User: The target is a Methanobacterium dinitrogenase iron-molybdenum cofactor biosynthesis domain-containing protein: MGDDQIKNILFPTEDEMGLNSPICPHFGKTPYLTLLKVEDDIIMDLKVFETQGRHAGGHATAAEVVLINDGDVVICGNLGGKAVEILGNGGVQVFSGANGTVSQAFHQWKNEDLKPGSLEPCTEGHH

The starting antibody Fv, numbered sequentially along each chain, is: VH: EVQLVQSGAEVKKPGESLRISCKGSGYDITYSYIEWVRQMPGKGLEWMGDIVPAISATTYSPSFQGHVTISADKSISTAYLQWSSLKASDTAMYYCARRDDKAGDSLGYWGQGTLVTVSS VL: DIVMTQTPLSLPVTPGEPASISCKSSQSLQIPGVPNNYLTWYLQKPGQSPQLLIYWASKRASGVPDRFSGSGSGTDFTLKISRVEAEDVGVYYCQNILYAPFTFGQGTKLEIK

Computed backbone of the complex, before any changes:
Amino acid sequence: MGDDQIKNILFPTEDEMGLNSPICPHFGKTPYLTLLKVEDDIIMDLKVFETQGRHAGGHATAAEVVLINDGDVVICGNLGGKAVEILGNGGVQVFSGANGTVSQAFHQWKNEDLKPGSLEPCTEGHH
Amino acid sequence: EVQLVQSGAEVKKPGESLRISCKGSGYDITYSYIEWVRQMPGKGLEWMGDIVPAISATTYSPSFQGHVTISADKSISTAYLQWSSLKASDTAMYYCARRDDKAGDSLGYWGQGTLVTVSS
Amino acid sequence: DIVMTQTPLSLPVTPGEPASISCKSSQSLQIPGVPNNYLTWYLQKPGQSPQLLIYWASKRASGVPDRFSGSGSGTDFTLKISRVEAEDVGVYYCQNILYAPFTFGQGTKLEIK
């Protein structure tokens, strides 16, 4: 087997503080995405990307950043149906209902405490 | 076999414009991070900036911000490095390189380099 | 900006002998909770483009001989060649790959004496 079971897991986040970053509740307007590359529940790599929500440095939408970085999983609070469609067409599995920090959301996902594929409003009326 | 093929050597005068290119051969660079690295004669490597061609997202080293333009044409799998007004101090070898996600996003693939000579 | 400092800048070696190159960063290249260090080593042979040797401080890139090894964490990193061969001549660079700008060290020129 050439695969090492590495998963690219992305989280919309309010800042660049890595595992301690709070989950941004608005996927489509998130200023950052935090990527964890995980193998056998071990965090092998952590990267932070600016998105269009951060007007000083971000040019890409959150969904674009996920796809460009070969995202396997998105763990978020909420996201809109357009984002679900774009990510689903890219083969990305979405889990919703996460809160707290990246570390806490990652634990929620590992413990199967999150629901896959939820289509709830994630922005202040923008979708 | 993945290759980055750069445009040929250039001899220019101060004040002239120039655009050099980096094209993916056997690989579409559209969704890759393509990075530019300068090496002045007899000197070390300097990171200049990068681009993701698919979305034209760029990052520049502060040392090069405002001095060069990094761009891409995704329809032909090509990234560009451009000067509007060359200086003699721009004389250098310029490499493009691509991140290798199987090597921790290190620069695993390098173009052959484009030598730019700027002299009166 | 993260400043990368290599020593020595010039390293004459007799073939078959070991070589060691130090790279120090002005900031930690490790993220808490993530075991890997964001440090890459390259070799630029005379007249060639740079080639990747070591990533994440200690992982050999594909096709790199076992005589090359990397070690270190945080701010202090080392590249070792257990037995230098003539083909190892060139300039070795470390690079920060944690935060942009992704700065290089000054380079270490390895040569046969």
């Amino acid at each position: 087997m050439g695969d090492d079971q590495i998963k690219n897991i992305l989280f919309p986040t309010e800042d660049e503080m890595g595992l301690n970053s709070p989950i941004c509740p608005h996927f489509g307007k998130t200023p950052y995405l935090t990527l964890l590359k995980v193998e056998d529940d071990i965090i092998m790599d952590l990267k932070v990307f600016e998105t269009q929500g951060r007007h000083a440095g971000g040019h890409a939408t959150a969904a674009e950043v996920v796809l460009i970085n070969d995202g396997d999983v998105v763990i978020c609070g909420n996201l809109g149906g357009k984002a679900v469609e774009i990510l689903g067409n890219g083969g990305v599995q979405v889990f919703s209902g996460a809160n707290g920090t990246v570390s806490q959301a990652f634990h929620q996902w590992k413990n199967e405490d999150l629901k896959p594929g939820s289509l709830e409003p994630c922005t202040e009326g923008h979708h | 076999e993945v290759q980055l093929v750069q445009s040929g050597a250039e001899v220019k005068k101060p004040g002239e414009s120039l655009r050099i290119s980096c094209k993916g051969s056997g690989y579409d660079i559209t969704y890759s991070y393509i990075e530019w690295v300068r090496q002045m004669p007899g000197k070390g490597l300097e990171w200049m900036g990068d681009i993701v061609p698919a979305i034209s997202a760029t990052t520049y080293s502060p040392s090069f911000q405002g001095h060069v333009t990094i761009s891409a044409d995704k329809s032909i799998s090509t990234a560009y490095l451009q000067w509007s007004s060359l200086k003699a101090s721009d004389t250098a070898m310029y490499y493009c390189a691509r991140r290798d996600d199987k090597a921790g996003d290190s620069l695993g693939y390098w173009g052959q380099g484009t030598l730019v000579t700027v002299s009166s | 900006d993260i400043v990368m400092t290599q020593t020595p800048l010039s390293l004459p070696v007799t073939p078959g002998e070991p070589a060691s190159i130090s790279c120090k960063s002005s900031q930690s290249l490790q993220i808490p909770g993530v075991p890997n260090n964001y440090l890459t080593w390259y070799l630029q042979k005379p007249g060639q483009s740079p080639q990747l040797l070591i990533y994440w401080a200690s992982k050999r890139a594909s096709g790199v001989p076992d005589r090359f090894s990397g070690s270190g964490s945080g701010t202090d990193f080392t590249l070792k060649i257990s037995r230098v061969e003539a083909e190892d001549v060139g300039v070795y660079y470390c690079q920060n790959i944690l935060y942009a700008p992704f700065t290089f060290g000054q380079g270490t020129k390895l040569e046969i004496k």

Where do they meet?

Reply: VL sits against a target strand running from Ile43 to Lys47, while VH reaches the target's Ala60 and the helix around Ile68. The complexes are computer models, so every structure and binding outcome here is predicted, not measured.

User: Would a design with VL V34R beat the starting parent at binding?

Reply: Probably not; it is predicted to fall far short. VL Val34, in CDR-L1, rests against target Ile43, Met44 and Asp45. With arginine, no reliable binding arrangement emerges, suggesting that a long, charged side chain fits this partly hydrophobic spot poorly.

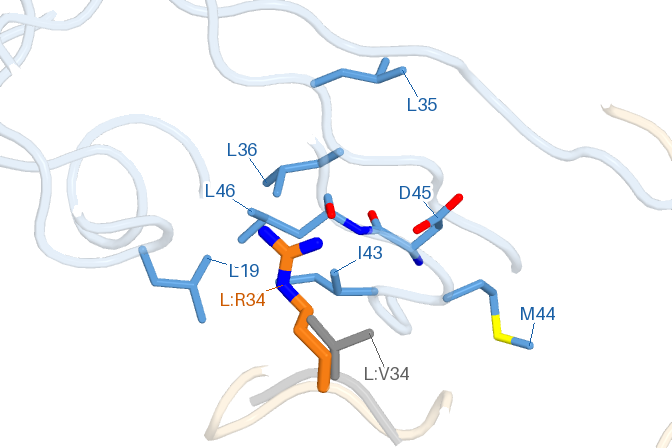
VL V34R is overlaid on the parent's pose near target Ile43, Met44 and Asp45, with the old side chain gray, the new orange and target residues blue. Throughout, dashed lines are the polar contacts of just the one model drawn; a bond that most other predictions lack is treated as absent in the text.

User: Does VL Y38K make the association less stable?

Reply: No, predicted stability is about the same, so the parent stays. In CDR-L1, Tyr38 hydrogen-bonds to target Asp45 and the Leu46 backbone. Lysine trades those bonds for a salt bridge to Asp45, while the pose shifts and VL Trp56 meets target Lys37. The gains and losses may cancel.

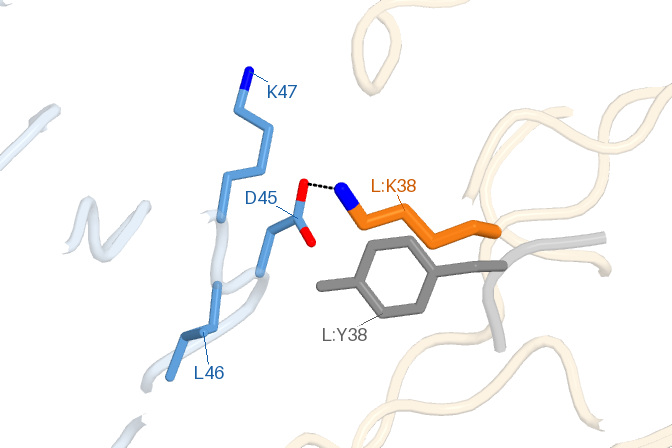
VL Y38K is shown with target Asp45, Leu46 and Lys47.

User: Does VL I31Y strengthen or weaken the complex?

Reply: It weakens the modeled complex. Ile31 of CDR-L1 makes a hydrophobic contact with target Leu46. Tyrosine may be too bulky there, though the variant's placement is too uncertain to tell.

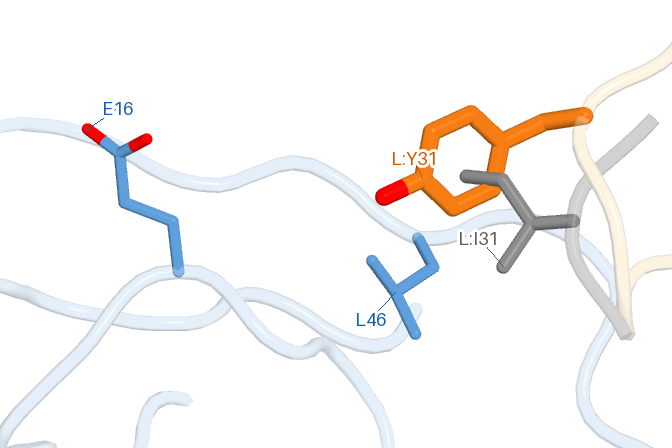
VL I31Y is shown with target Glu16 and Leu46.

User: If built, would VH V52I outbind the parent?

Reply: Probably not; it is expected to fall short. Val52 of CDR-H2 only grazes target Ile68, and the isoleucine design has no dependable pose. That faint contact does not explain why an extra carbon hurts.

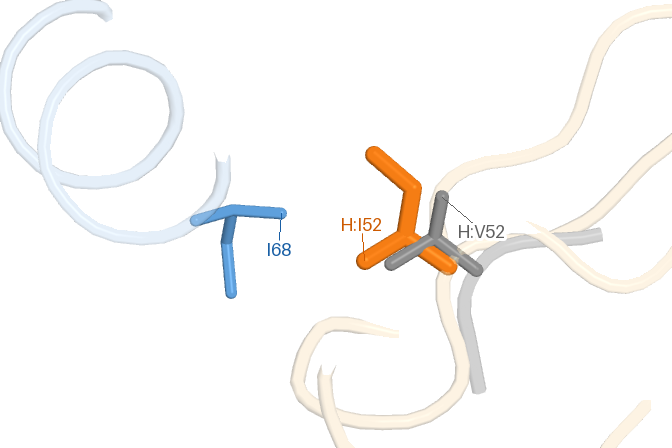
VH V52I is shown with target Ile68.

User: Does VH I55N destabilize the association?

Reply: Yes, it is predicted to become far less stable. Ile55 of CDR-H2 lies against target Ala60 and Ile68. Asparagine is similar in size but polar, and leaves the docking uncertain, so this patch probably needs a hydrophobic partner.

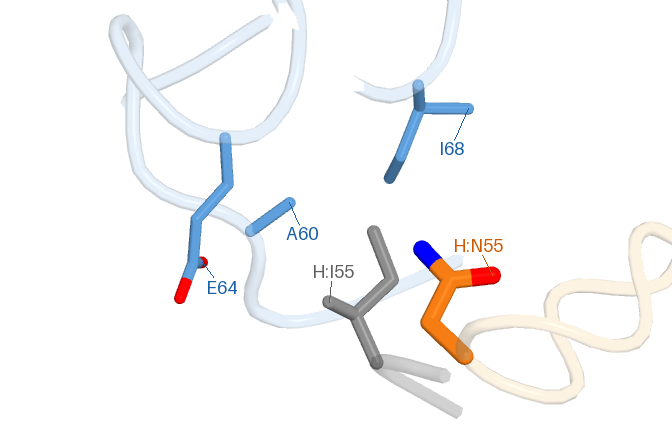
VH I55N is shown with target Ala60, Glu64 and Ile68.

User: Is the complex stronger or weaker with VH Y33L?

Reply: Much weaker, by prediction, with no well-defined pose. Tyr33 of CDR-H1 merely brushes target Phe49 and Asn69. Its ring may help shape the binding surface, but those contacts alone cannot account for so large a loss.

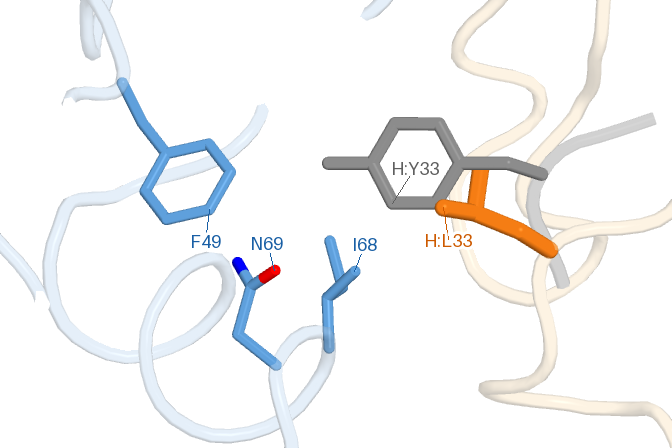
VH Y33L is shown with target Phe49, Ile68 and Asn69.

User: Would VL Y38N bind better than the parent?

Reply: Most likely, yes; the predicted gain is large, and this design becomes the parent. Asparagine gives up tyrosine's hydrogen bonds and only skims target Asp45 and Lys47. The pose shifts: VH Tyr31 meets target Leu67, VH Tyr33 meets target Ile68, and VH Asp101 hydrogen-bonds to target Asn8, although VH Asp105 stops packing against target Lys47. The benefit plausibly comes from seating VH better on the helix.

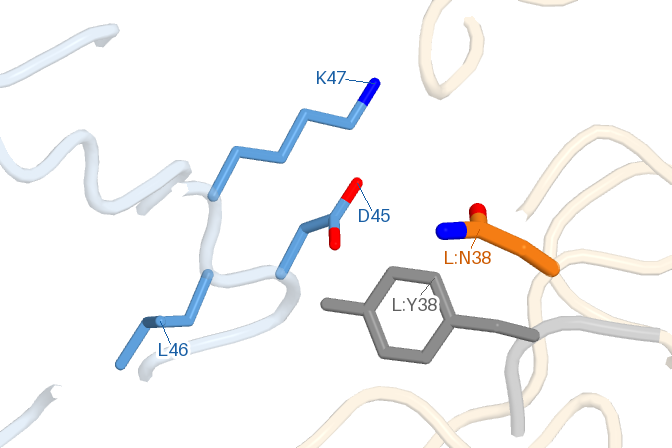
VL Y38N is shown with target Asp45, Leu46 and Lys47.

User: Does VH I55D make the association less stable?

Reply: Yes, computed stability drops sharply. In this parent, VH Ile55 contacts target His55, Ala60 and Ile68. Aspartate, like asparagine, yields no trustworthy pose, probably because burying a polar group against this patch is costly.

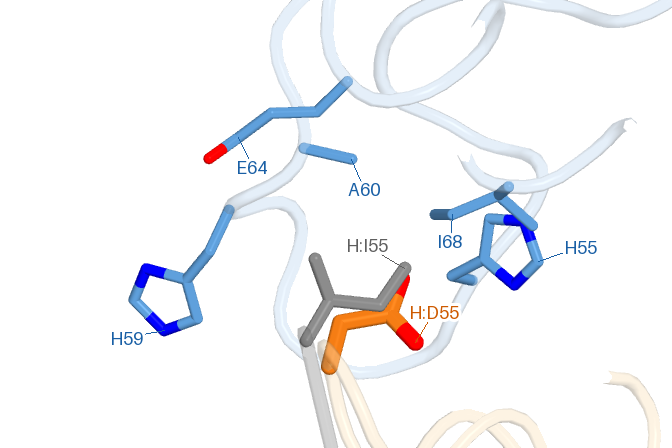
VH I55D is shown with target His55, Ala60 and Ile68.

User: Does VH Y31H + VL G33P strengthen or weaken the complex?

Reply: The pair greatly weakens the modeled complex and leaves its geometry unresolved. Tyr31 of CDR-H1 covers target Leu67 and Ile68, while Gly33 of CDR-L1 just reaches target Leu19. Histidine offers less hydrophobic surface and proline restricts the backbone, so either mutation could be responsible.

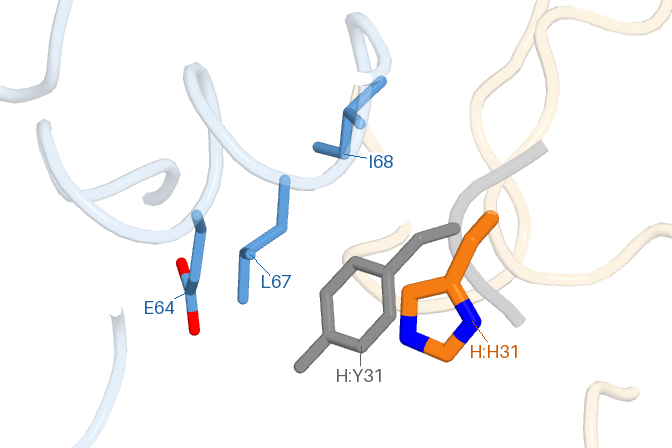
VH Y31H is shown with target Glu64, Leu67 and Ile68.

User: Would VL I31P + N38R beat the parent at binding?

Reply: Most likely, yes; predicted binding improves, and both mutations carry forward. Proline loses VL Ile31's contacts with target Asp45 and Leu46, but VL Arg38 forms a salt bridge with that aspartate and hydrogen-bonds to that leucine's backbone.

Elsewhere, VH Asp101 and Lys102 exchange hydrogen bonds for packing against target Asn69 and Asn8, respectively. VL Val34 leaves target Ile43, and VH Arg99 nears the like-charged target Lys47. The new arginine's reach may drive the gain, but neither mutation appears alone.

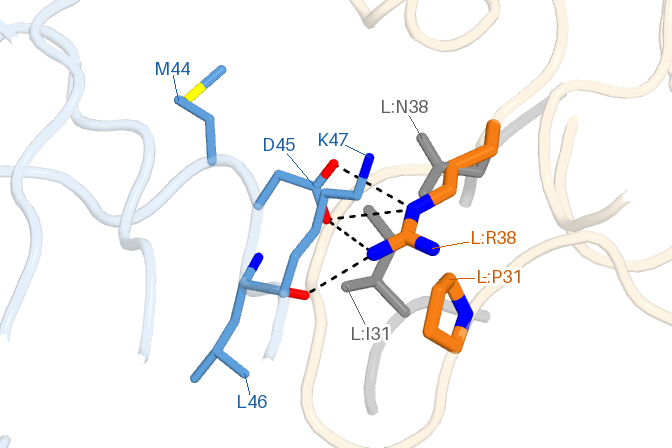
VL I31P + N38R is shown with target Met44, Asp45, Leu46 and Lys47.

User: Does VH D101H destabilize the association?

Reply: No, it is predicted to become more stable, making this the parent. Asp101 of CDR-H3 lies against target Asn69 and Asp70, with backbone hydrogen bonds to target Asn8 and Lys37. Histidine keeps all but the Asn8 bond and adds one to the target's Ile68 backbone.

That bond and the removal of negative charge beside Asp70 probably outweigh the costs: VH Lys102 loses its contact with target Asn8 and its salt bridge to Asp70, and VL Arg38 approaches the positive target Lys47.

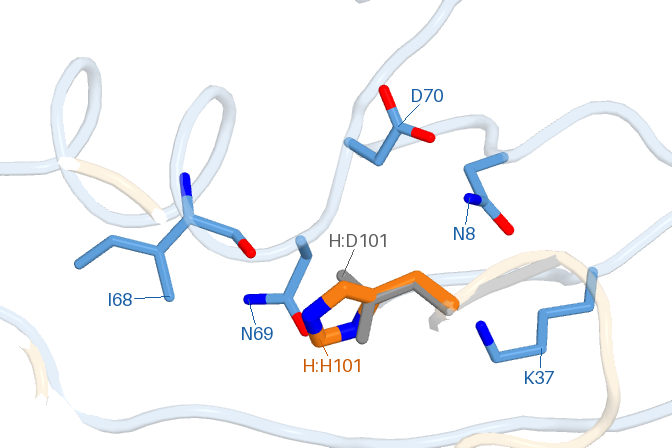
VH D101H is shown with target Asn8, Lys37, Ile68, Asn69 and Asp70.

User: Does VL N36G strengthen or weaken the complex?

Reply: Neither, as modeled, so the parent stays. Asn36 of CDR-L1 hydrogen-bonds to the backbone of target Met44, and glycine does so through its own backbone, which may make the side chain dispensable. VL Val34 gains contact with target Met44 and VL Tyr55 with target Ile6, while VL Trp56 loses target Asp45.

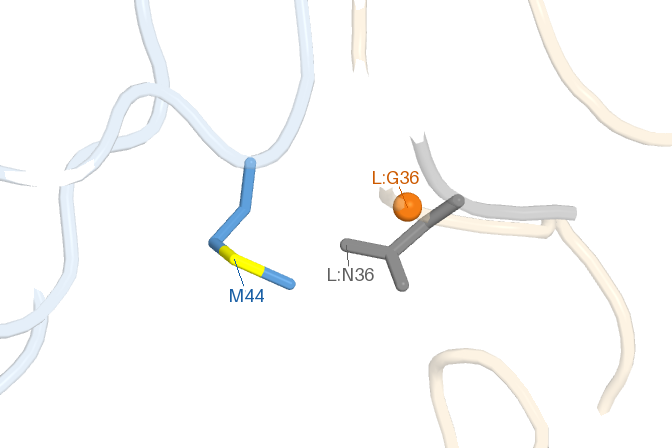
VL N36G is shown with target Met44.

User: If built, would VH H101Y + VL S62Y outbind the parent?

Reply: Probably not; it is expected to fall short. VH Tyr101 rests on target Asn8 and Asp70 but lacks histidine's hydrogen bonds. VH Lys102 loses target Ile6 and its salt bridge to target Asp72. These losses seem to outweigh VL Val34 reaching target Leu46 and VH Asp105 leaving the like-charged target Asp45. Position 62 in CDR-L2 makes no lasting contact either way, though an indirect effect remains possible.

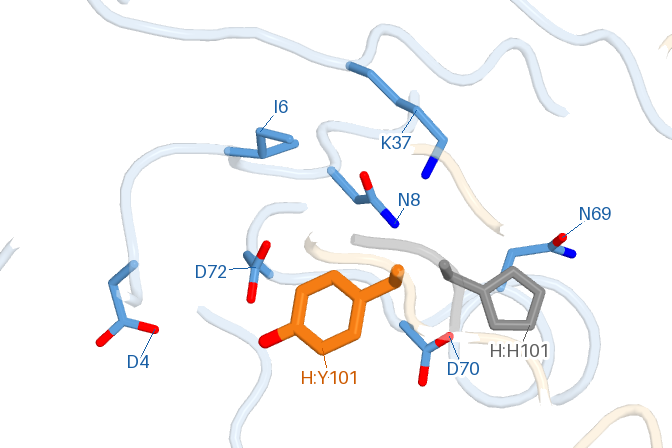
VH H101Y is shown with target Asn8, Lys37, Asp70 and Asp72.

User: Does VL P35K make the association less stable?

Reply: No, computed stability is about the same, and the parent is kept. Pro35 of CDR-L1 touches target Met44, whereas lysine finds no consistent partner, suggesting that this contact adds little.

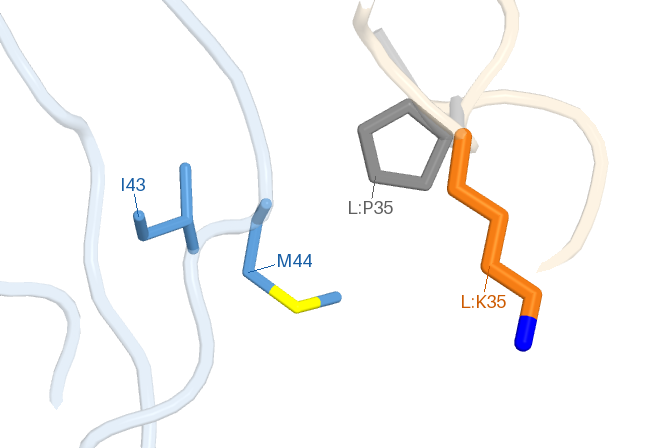
VL P35K is shown with target Ile43 and Met44.

User: Which design comes out best overall?

Reply: The one with VH D101H and VL I31P + Y38R relative to the start. It is predicted to bind far better, with a confidently modeled interface: VH: EVQLVQSGAEVKKPGESLRISCKGSGYDITYSYIEWVRQMPGKGLEWMGDIVPAISATTYSPSFQGHVTISADKSISTAYLQWSSLKASDTAMYYCARRDHKAGDSLGYWGQGTLVTVSS VL: DIVMTQTPLSLPVTPGEPASISCKSSQSLQPPGVPNNRLTWYLQKPGQSPQLLIYWASKRASGVPDRFSGSGSGTDFTLKISRVEAEDVGVYYCQNILYAPFTFGQGTKLEIK

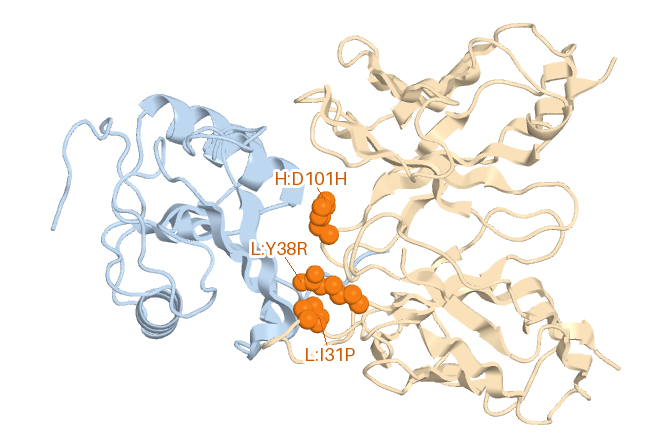
The final complex shows the target in pale blue, the binder in pale orange and the changed side chains as orange spheres.

User: What does this target want from a binder?

Reply: The predictions favor hydrophobic cover around target Ile68, from aromatic VH Tyr31 and Tyr33 and aliphatic VH Val52 and Ile55. Beside target Asp70, they prefer a hydrogen-bonding histidine to aspartate at VH 101.

Along the strand, they favor compact VL Val34, aromatic VL Trp56 and, alongside VL Pro31, VL Arg38 paired with target Asp45. Positive charge alone seems insufficient at VL 38, since lysine only matches tyrosine while asparagine far surpasses it. Salt bridges complete the interface: VH Lys102 to target Asp72, VH Asp105 to target Lys37 and Lys47, and VL Lys59 to target Asp3 and Glu39.

The predictions argue most strongly against polar residues at VH 55, leucine at VH 33, arginine at VL 34 and the pair VH Y31H + VL G33P. They also disfavor extra bulk at VH 52 or VL 31, and the pair VH H101Y + VL S62Y.